Scientist: A proline sits in a strand at this site, with a histidine on one side and a helix on the other. The target is a HicA family toxin from a type II toxin-antitoxin system in Micrococcales, and the binder is a nanobody, numbered sequentially along its chain.

Target: MKEAKRGEVEKFLREQGYSVASDKGDHTKWSKPGARSIPLPRHNRISPGVLRSIEKVIGHLPEEWK

Starting nanobody: QVQLVESGGSLVQPGGSLRLSCAASGRTSSLINMGWFRQAPGKEREFVAAIDYDYGKTNYADSAKGRFTLSRDNTKNTVYLQMNSLKPDDTAVYYCAASEFDFGSTSEEYYDYWGQGTQVTVSS

This is the structural model for those sequences.
């Protein structure tokens, strides 16, 4: 699992039906009806650990991050 | 399903040290993030420290950096918070928290399991 640019992760979340529910503190909260919310760190790059947790919520990731 | 039990809270003098323990039991194999929050009287519960999915990477609140050390004993499903150079501002109920997810978040809403809390009092 590689790290990914925050903008690419945000694009993926929008494609999966998530939208920003709140934007405060160290994380931006992304929400989708019927799904667990995803607090995305404000860092320019998203760590492999966070990406694995996103995959656990959504069920898949872009192959280029693996 | 998962129970968290804290211990080690006590009354200490300023400058003193204290070690908190949190033991996890039940279906603990799914836990990948464990840590500590605290709530002082009249304040919101705040993040203190957590060990996350990133191979035991530890994240500390600014108020804890340099004074508190979080460690884990994987054989006992236990995390420890070593608190040194304690100040009256550290007086709070300390809560153990755990999650099956690791987003690096300091927000309590992303932790699934909580202990009952242990009181730490730093009295001048």
């Amino acid at each position: 699992m590689k790290e990914a640019k925050r903008g690419e992760v945000e694009k993926f979340l929008r494609e999966q039906g998530y939208s920003v529910a709140s934007d405060k503190g160290d994380h931006t909260k992304w929400s989708k009806p019927g799904a667990r919310s995803i607090p995305l760190p404000r860092h320019n790059r998203i760590s492999p650990g966070v990406l694995r947790s996103i995959e656990k919520v959504i069920g898949h990731l872009p192959e280029e991050w693996k | 399903q998962v129970q968290l039990v804290e211990s080690g809270g006590s009354l200490v003098q300023p400058g003193g040290s204290l070690r908190l323990s949190c033991a996890a039991s039940g279906r603990t194999s799914s836990l990948i993030n464990m840590g500590w929050f605290r709530q002082a009287p009249g304040k919101e519960r705040e993040f203190v420290a957590a060990i996350d999915y990133d191979y035991g990477k530890t994240n500390y609140a600014d108020s804890a950096k340099g004074r508190f050390t979080l460690s884990r004993d994987n054989t006992k499903n236990t995390v420890y918070l070593q608190m040194n150079s304690l100040k009256p501002d550290d007086t709070a109920v300390y809560y153990c928290a755990a999650s099956e997810f690791d987003f690096g978040s300091t927000s309590e809403e992303y932790y699934d399991y909580w202990g009952q809390g242990t009181q730490v009092t730093v009295s001048s």

Colleague: All the structures and binding outcomes here are computer predictions, with nothing measured.

Scientist: Take tyrosine in place of the binder's Phe101, which lies in CDR3 against target Arg36, Ser53, Lys56 and Val57. True or false: this mutant is predicted to bind less tightly.

Colleague: False; predicted binding is roughly equal. Tyrosine touches the same residues, so its hydroxyl seems to be tolerated without adding anything. The starting nanobody remains the working design, replaced only when a mutant improves on it.

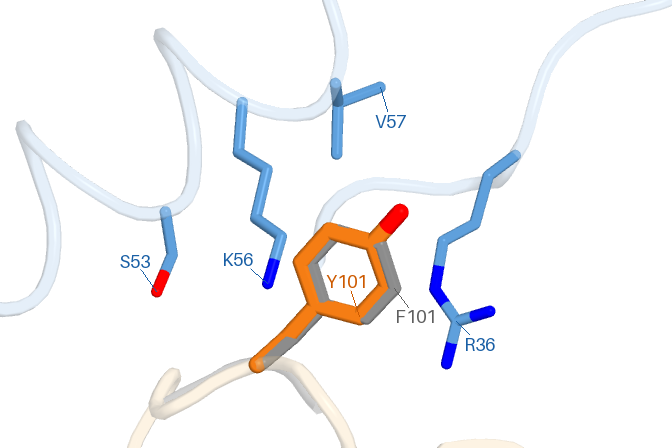
Tyrosine (orange) in place of Phe101 (gray), with target Arg36, Ser53, Lys56 and Val57 (blue). Here and below, any dashes link polar atoms that lie close in one sampled model; the text goes by what most predictions agree on, which may be fewer bonds.

Scientist: Evaluate glutamine in place of Phe103, a CDR3 residue that touches target Ile38, Pro39, Ser53 and Ile54 and has a backbone hydrogen bond with His27.

Colleague: Predicted affinity decreases, and no reliable pose emerges. A polar amide is probably a poor substitute for a ring on that largely nonpolar patch.

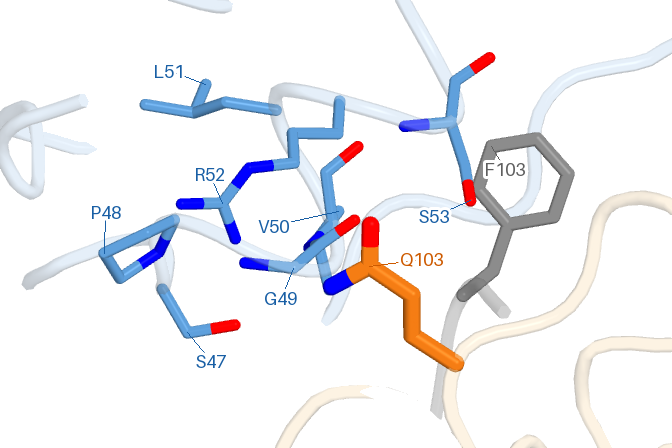
Glutamine in place of Phe103, overlaid on the earlier pose, with target Ser47 through Ser53.

Scientist: Consider glutamate in place of Tyr53, valine in place of Glu100, arginine in place of Glu109 and phenylalanine in place of Tyr110. Tyr53, in CDR2, has no steady contact. In CDR3, Glu100 has a backbone hydrogen bond with target Lys56, Glu109 forms a salt bridge with target Lys29, and Tyr110 touches target Ser37 and Pro39. Is the target held more firmly?

Colleague: No, far less firmly in the prediction, and the pose is uncertain. Arginine may repel the target's lysine, but no single change can be blamed.

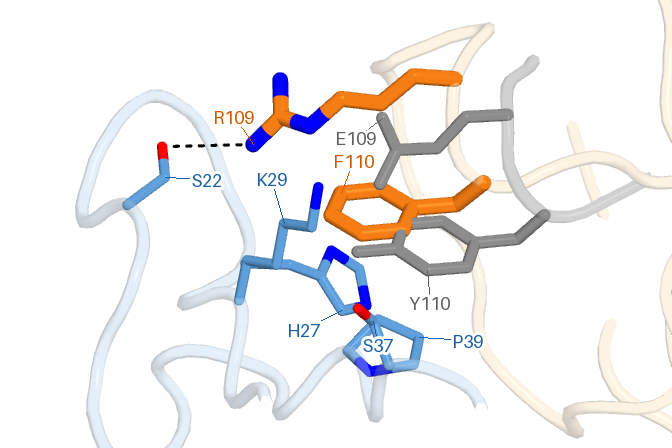
Phenylalanine in place of Tyr110 and arginine in place of Glu109, with target Lys29, Ser37 and Pro39.

Scientist: Now phenylalanine in place of Tyr55, asparagine in place of Gly104, glutamine in place of Ser105 and leucine in place of the salt-bridging Glu109. Tyr55, in CDR2, lacks a steady contact. Gly104 and Ser105 have backbone hydrogen bonds with target His27, and the serine rests against target His27 and Pro39. True or false: predicted binding weakens.

Colleague: True, greatly, with no dependable pose. Leucine cannot pair with target Lys29 by charge, which may contribute, though the other changes could matter too.

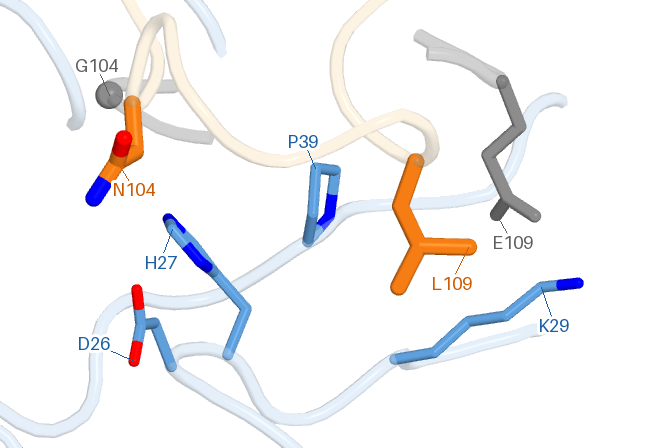
Leucine in place of Glu109 and asparagine in place of Gly104, with target Asp26, His27, Lys29 and Pro39.

Scientist: Evaluate tryptophan in place of Phe101, the ring touching target Arg36 and the helix.

Colleague: Computed affinity decreases, and the binder's placement is uncertain. Since tyrosine is tolerated, the fused rings may simply be too bulky.

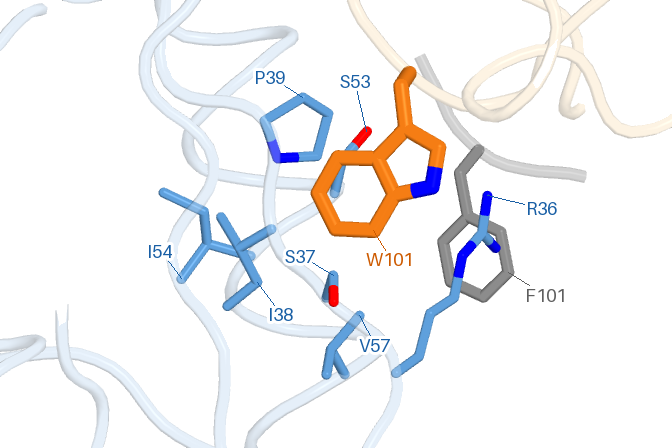
Tryptophan in place of Phe101, with target Arg36, Ile38, Ser53 and Val57.

Scientist: I'm curious whether methionine in place of Phe103, beside target Ile38 and Ile54, gives a firmer hold.

Colleague: No, the predicted hold is far weaker, without a trustworthy pose. Methionine is nonpolar yet fares worse than glutamine, suggesting that hydrophobicity alone cannot replace a flat, rigid ring.

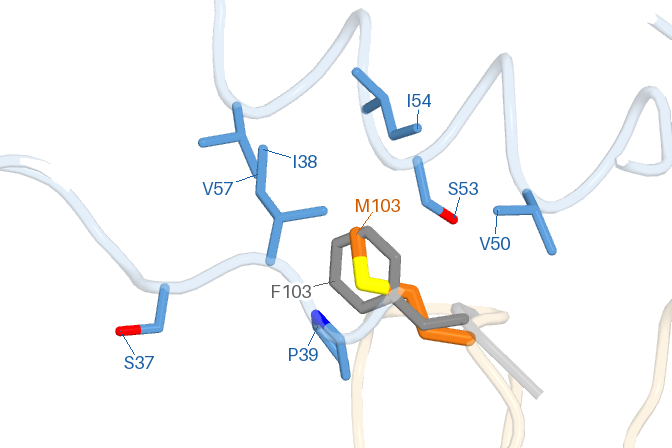
Methionine in place of Phe103, with target Ile38, Pro39, Ser53 and Ile54.

Scientist: The binder's Asp102 has a backbone hydrogen bond with target Ser53. True or false: valine in place of Asp102 loosens predicted binding.

Colleague: True, and the pose is unresolved. A backbone bond need not depend on the side chain, but branched valine might alter the shape of CDR3.

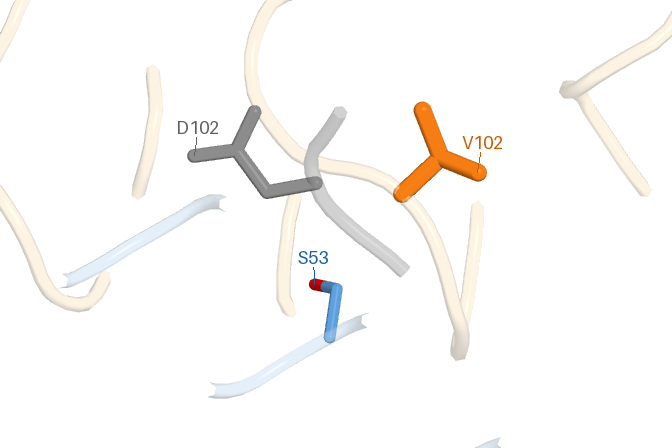
Valine in place of Asp102, overlaid on the earlier pose, with target Ser53.

Scientist: Evaluate arginine in place of Ile32, glutamate in place of Asp54, tryptophan in place of Phe103 and proline in place of Ser105. Ile32, in CDR1, grazes target Ser53; Asp54, in CDR2, touches target Gly49; the others both contact target His27 and Pro39.

Colleague: Expected affinity decreases, with no reliable placement. Tryptophan could crowd the site or proline could bend the loop, but their effects cannot be separated from the rest.

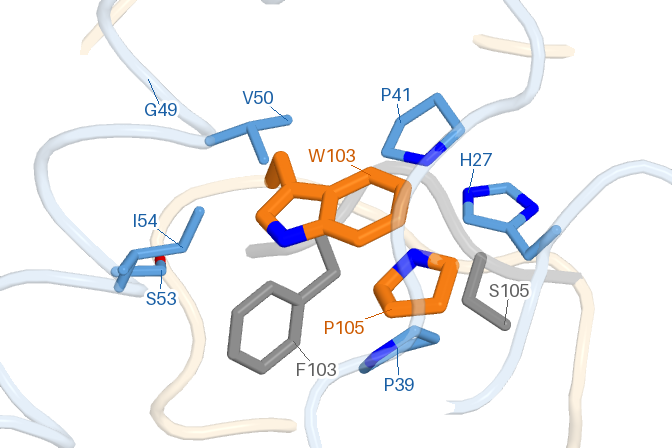
Tryptophan in place of Phe103 and proline in place of Ser105, overlaid on the earlier pose, with target His27, Pro39, Pro41 and Ser53.

Scientist: Consider isoleucine in place of Leu31, glutamine in place of Gly104, threonine in place of Ser105 and phenylalanine in place of Tyr110. Leu31, in CDR1, has no steady contact, Gly104 and Ser105 bond to target His27, and Tyr110 touches target Ser37 and Pro39. Is the hold firmer?

Colleague: Yes, far firmer in the prediction, and this becomes the working design. The pose shifts. Ile31 still has no steady contact, Gln104 grazes target Asp26, and Thr105 hydrogen-bonds to that aspartate. Phe110 lies against target His27, Lys29, Ser37 and Pro39.

Elsewhere, Glu100 loses its bond to target Lys56, while Phe101 leaves target Arg36 and Lys56 for Ile38, Pro39 and Val50. That more nonpolar setting plausibly suits its ring, though no one change can take the credit.

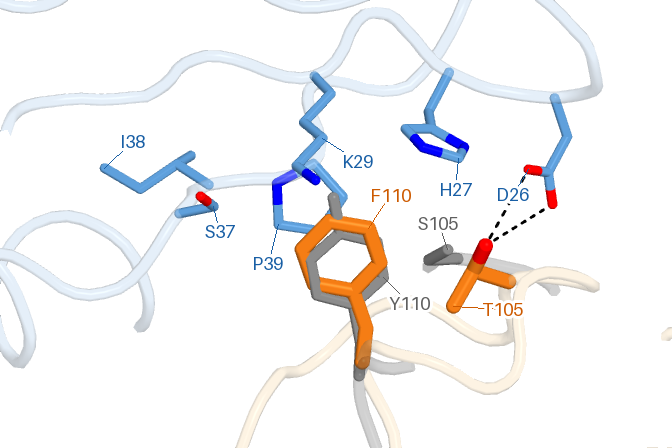
Phenylalanine in place of Tyr110 and threonine in place of Ser105, with target Asp26, His27, Lys29, Ser37 and Pro39.

Scientist: Now isoleucine in place of Thr58, isoleucine in place of Phe103, lysine in place of Gln104 and aspartate in place of Ser107. Thr58, in CDR2, lacks steady contacts. Phe103 now touches target Asp26, His27, Pro39 and Pro41, while Gln104 and Ser107 brush target Asp26 and His27, respectively. True or false: predicted binding is weaker than the working design's.

Colleague: True, much weaker, and the pose is uncertain. Losing the ring is a plausible cause, although this mutant does not isolate it.

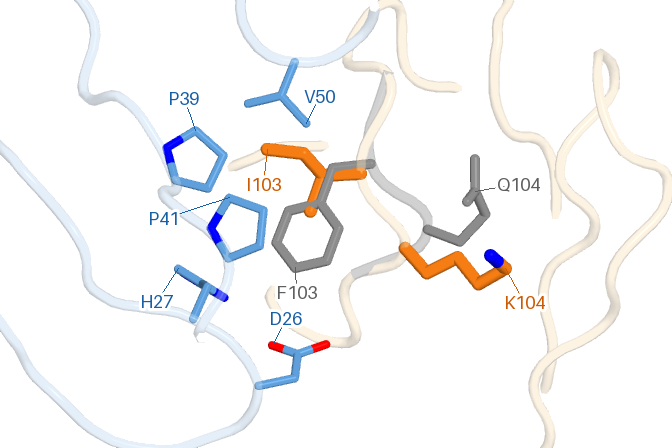
Isoleucine in place of Phe103 and lysine in place of Gln104, with target Asp26, His27, Pro39 and Pro41.

Scientist: Evaluate serine in place of Asn33 and proline in place of Glu108, CDR1 and CDR3 positions without steady contacts, together with isoleucine in place of Phe103 and aspartate in place of Ser107, both beside target His27.

Colleague: Predicted affinity falls sharply. Ile103 keeps target His27, Pro39 and Pro41 but loses Asp26, and the other changed residues gain no contacts. Phe101 trades target Val50 for Arg36 and Val57, and Thr105 gains a hydrogen bond to target His27. The smaller side chain at 103 may fill its place less well.

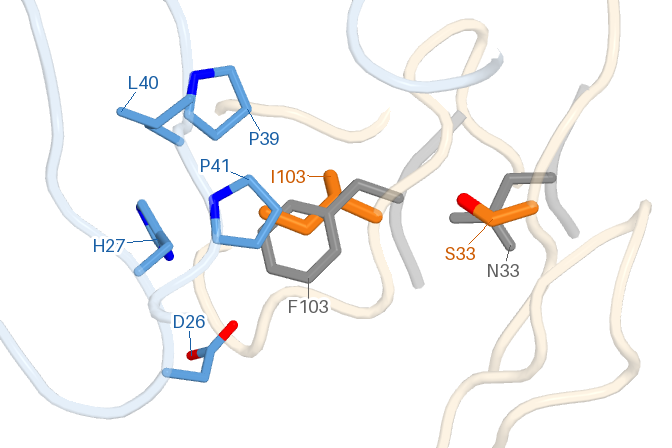
Isoleucine in place of Phe103 and serine in place of Asn33, with target Asp26, His27, Pro39 and Pro41.

Scientist: The binder's Asp102 now touches target Gly49 and keeps its backbone bond with Ser53. I wonder whether glutamate in place of Asp102 holds the target more firmly.

Colleague: No, far less firmly as modelled, with no dependable pose. The charge is unchanged, so the extra length probably fits badly against the helix.

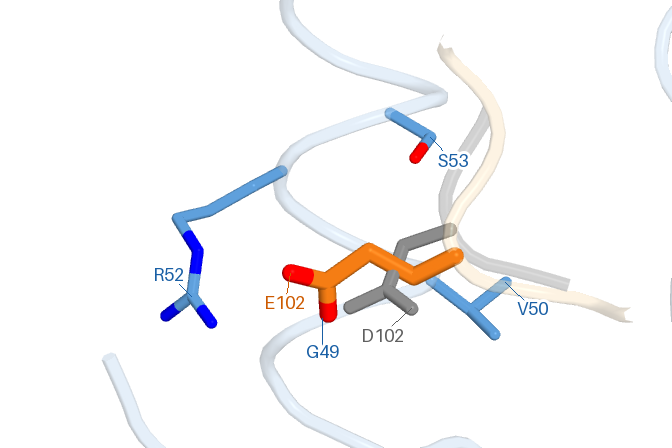
Glutamate in place of Asp102, with target Gly49, Val50, Arg52 and Ser53.

Scientist: True or false: isoleucine in place of Phe103 alone, against target Asp26, His27, Pro39 and Pro41, weakens predicted binding.

Colleague: True, severely, and the pose is unresolved. This change is enough by itself for a large loss. An aromatic face likely lies against histidine and proline rings better than a branched chain does.

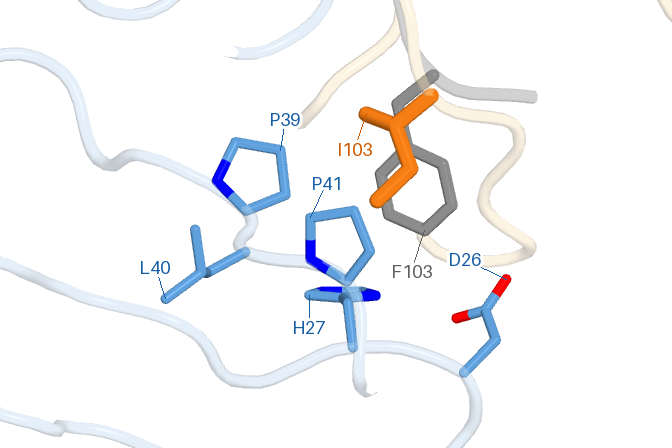
Isoleucine in place of Phe103, with target Asp26, His27, Pro39 and Pro41.

Scientist: Evaluate methionine in place of Phe101, leucine in place of both Phe103 and Phe110, and serine in place of Asp112. Each ring touches target Pro39, and Asp112, also in CDR3, forms a salt bridge with target Arg36.

Colleague: Computed affinity drops steeply, leaving no reliable pose. Aromatic packing and a charge pair are removed together, and either or both could be responsible.

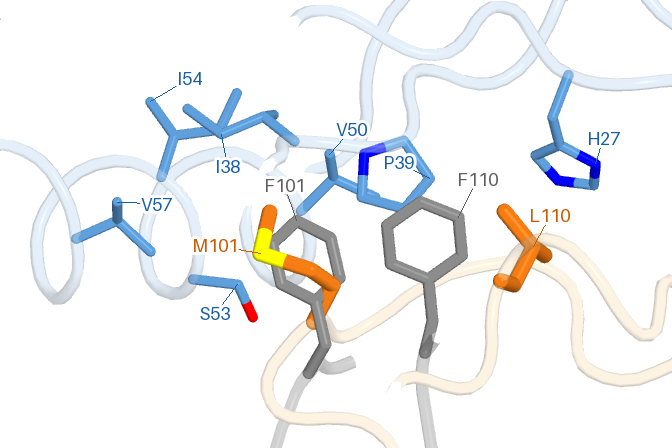
Methionine in place of Phe101 and leucine in place of Phe110, with target His27, Ile38, Pro39 and Val50.

Scientist: The binder's Ser30, in CDR1, has no steady contact. Does proline in place of Ser30 leave the target more firmly bound?

Colleague: Yes, more firmly in the prediction, and this is the new working design. Proline has no steady contact either, so contacts do not explain the gain. It might stiffen CDR1 in a useful shape.

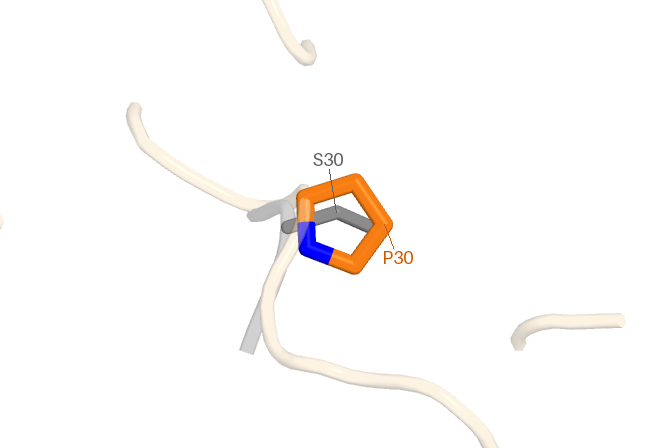
Proline in place of Ser30, with no target residue near enough to draw.

Scientist: True or false: phenylalanine in place of Tyr53, which has no lasting contact from CDR2, loosens predicted binding.

Colleague: True, it is looser. The new ring also lacks steady contacts, but Phe101 gives up target Ile38, Pro39 and Val50 for Lys56. Glu100 regains its backbone bond with that lysine, and Tyr55 touches target Gly49. The missing hydroxyl may have supported the loop arrangement indirectly.

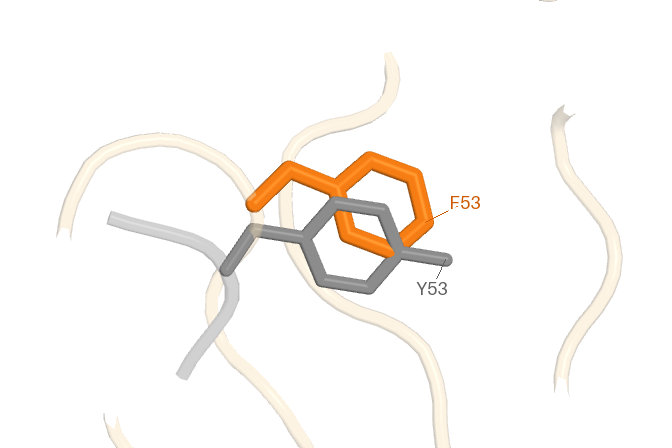
Phenylalanine in place of Tyr53, with no target residue near enough to draw.

Scientist: Evaluate glutamine in place of Tyr55, which in the working design rests against target Arg52 and hydrogen-bonds to it.

Colleague: Predicted affinity decreases greatly. Glutamine loses the arginine and only skims target Gly49. The binder's Thr106 stops packing against target Asp26, though Glu100 gains a backbone bond with target Lys56. Glutamine can form hydrogen bonds, but probably cannot replace the broad ring beside arginine.

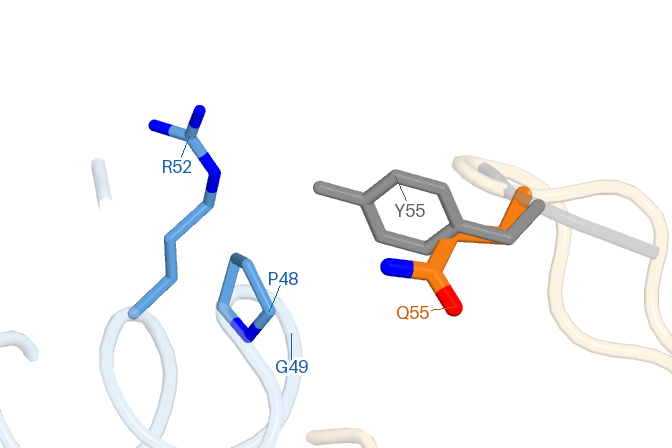
Glutamine in place of Tyr55, with target Pro48, Gly49 and Arg52.

Scientist: I'm curious about valine in place of Phe110, which spans target His27, Lys29, Ser37 and Pro39. Is the hold firmer?

Colleague: No, the modelled hold is far weaker. Valine keeps only target Pro39 and adds a backbone bond with Arg36. Glu100 gains polar contacts with target Ser53 and Lys56, as does Glu109 with target His27. However, Phe101 loses target Val50, and Phe103 and Thr106 lose their packing against target Asp26. The new bonds apparently cannot make up for that poorer fit.

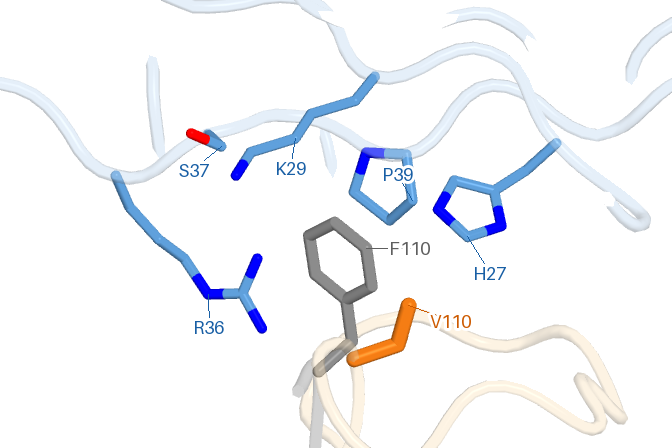
Valine in place of Phe110, with target His27, Lys29, Arg36, Ser37 and Pro39.

Scientist: The binder's Glu109 lies against target Lys29 and forms a salt bridge with it. True or false: tyrosine in place of Glu109 weakens predicted binding.

Colleague: True, greatly. Tyrosine still touches the lysine, but the salt bridge is gone. Phe110 gains target Ile38, while Phe101 loses target Val50 and Thr106 its packing against target Asp26. The negative charge likely matters, consistent with the mutants carrying arginine or leucine here.

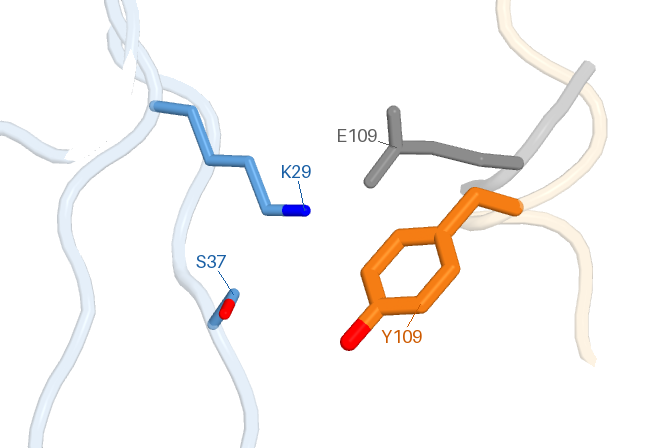
Tyrosine in place of Glu109, with target Lys29 and Ser37.

Scientist: Which design comes out best overall?

Colleague: The one with proline in place of Ser30, isoleucine in place of Leu31, glutamine in place of Gly104, threonine in place of Ser105 and phenylalanine in place of Tyr110. It is predicted to bind far better than the starting nanobody, with a confidently modelled interface.

Its sequence: QVQLVESGGSLVQPGGSLRLSCAASGRTSPIINMGWFRQAPGKEREFVAAIDYDYGKTNYADSAKGRFTLSRDNTKNTVYLQMNSLKPDDTAVYYCAASEFDFQTTSEEFYDYWGQGTQVTVSS

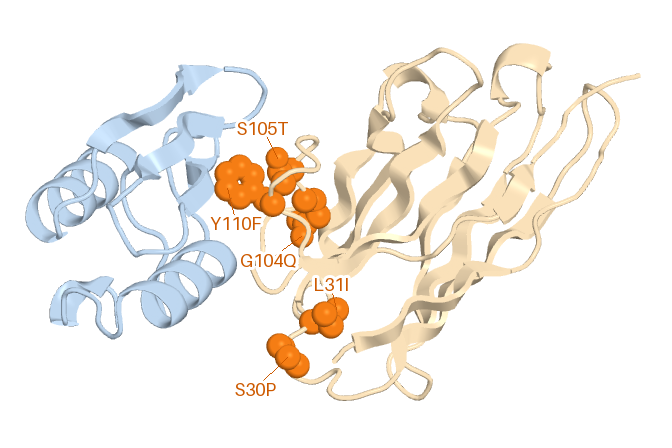
The final complex, with the target pale blue, the binder pale orange and the changed side chains as orange spheres.

Scientist: So what does this target want from a binder?

Colleague: The predictions favor aromatic rings from CDR3 around target Pro39. Phe101 reaches target Ile38 and the helix at Val50, Ser53, Ile54 and Val57; Phe103 covers target Asp26, His27 and Pro41; and Phe110 meets target His27, Lys29 and Ser37.

Around that core, they favor acidic Glu109 and Asp112 opposite target Lys29 and Arg36, a short Asp102 beside target Gly49 and Ser53, Thr105 and Thr106 bonding to target Asp26, and Tyr55 against target Arg52. The case for Asp112 and the threonines rests mainly on contacts, since none is changed alone. The binder's Pro30 and Tyr53 are favored despite having no steady contact.

They argue against swapping the interface rings for nonaromatic side chains, enlarging Phe101 to tryptophan, lengthening or branching Asp102, and removing the charge of Glu109.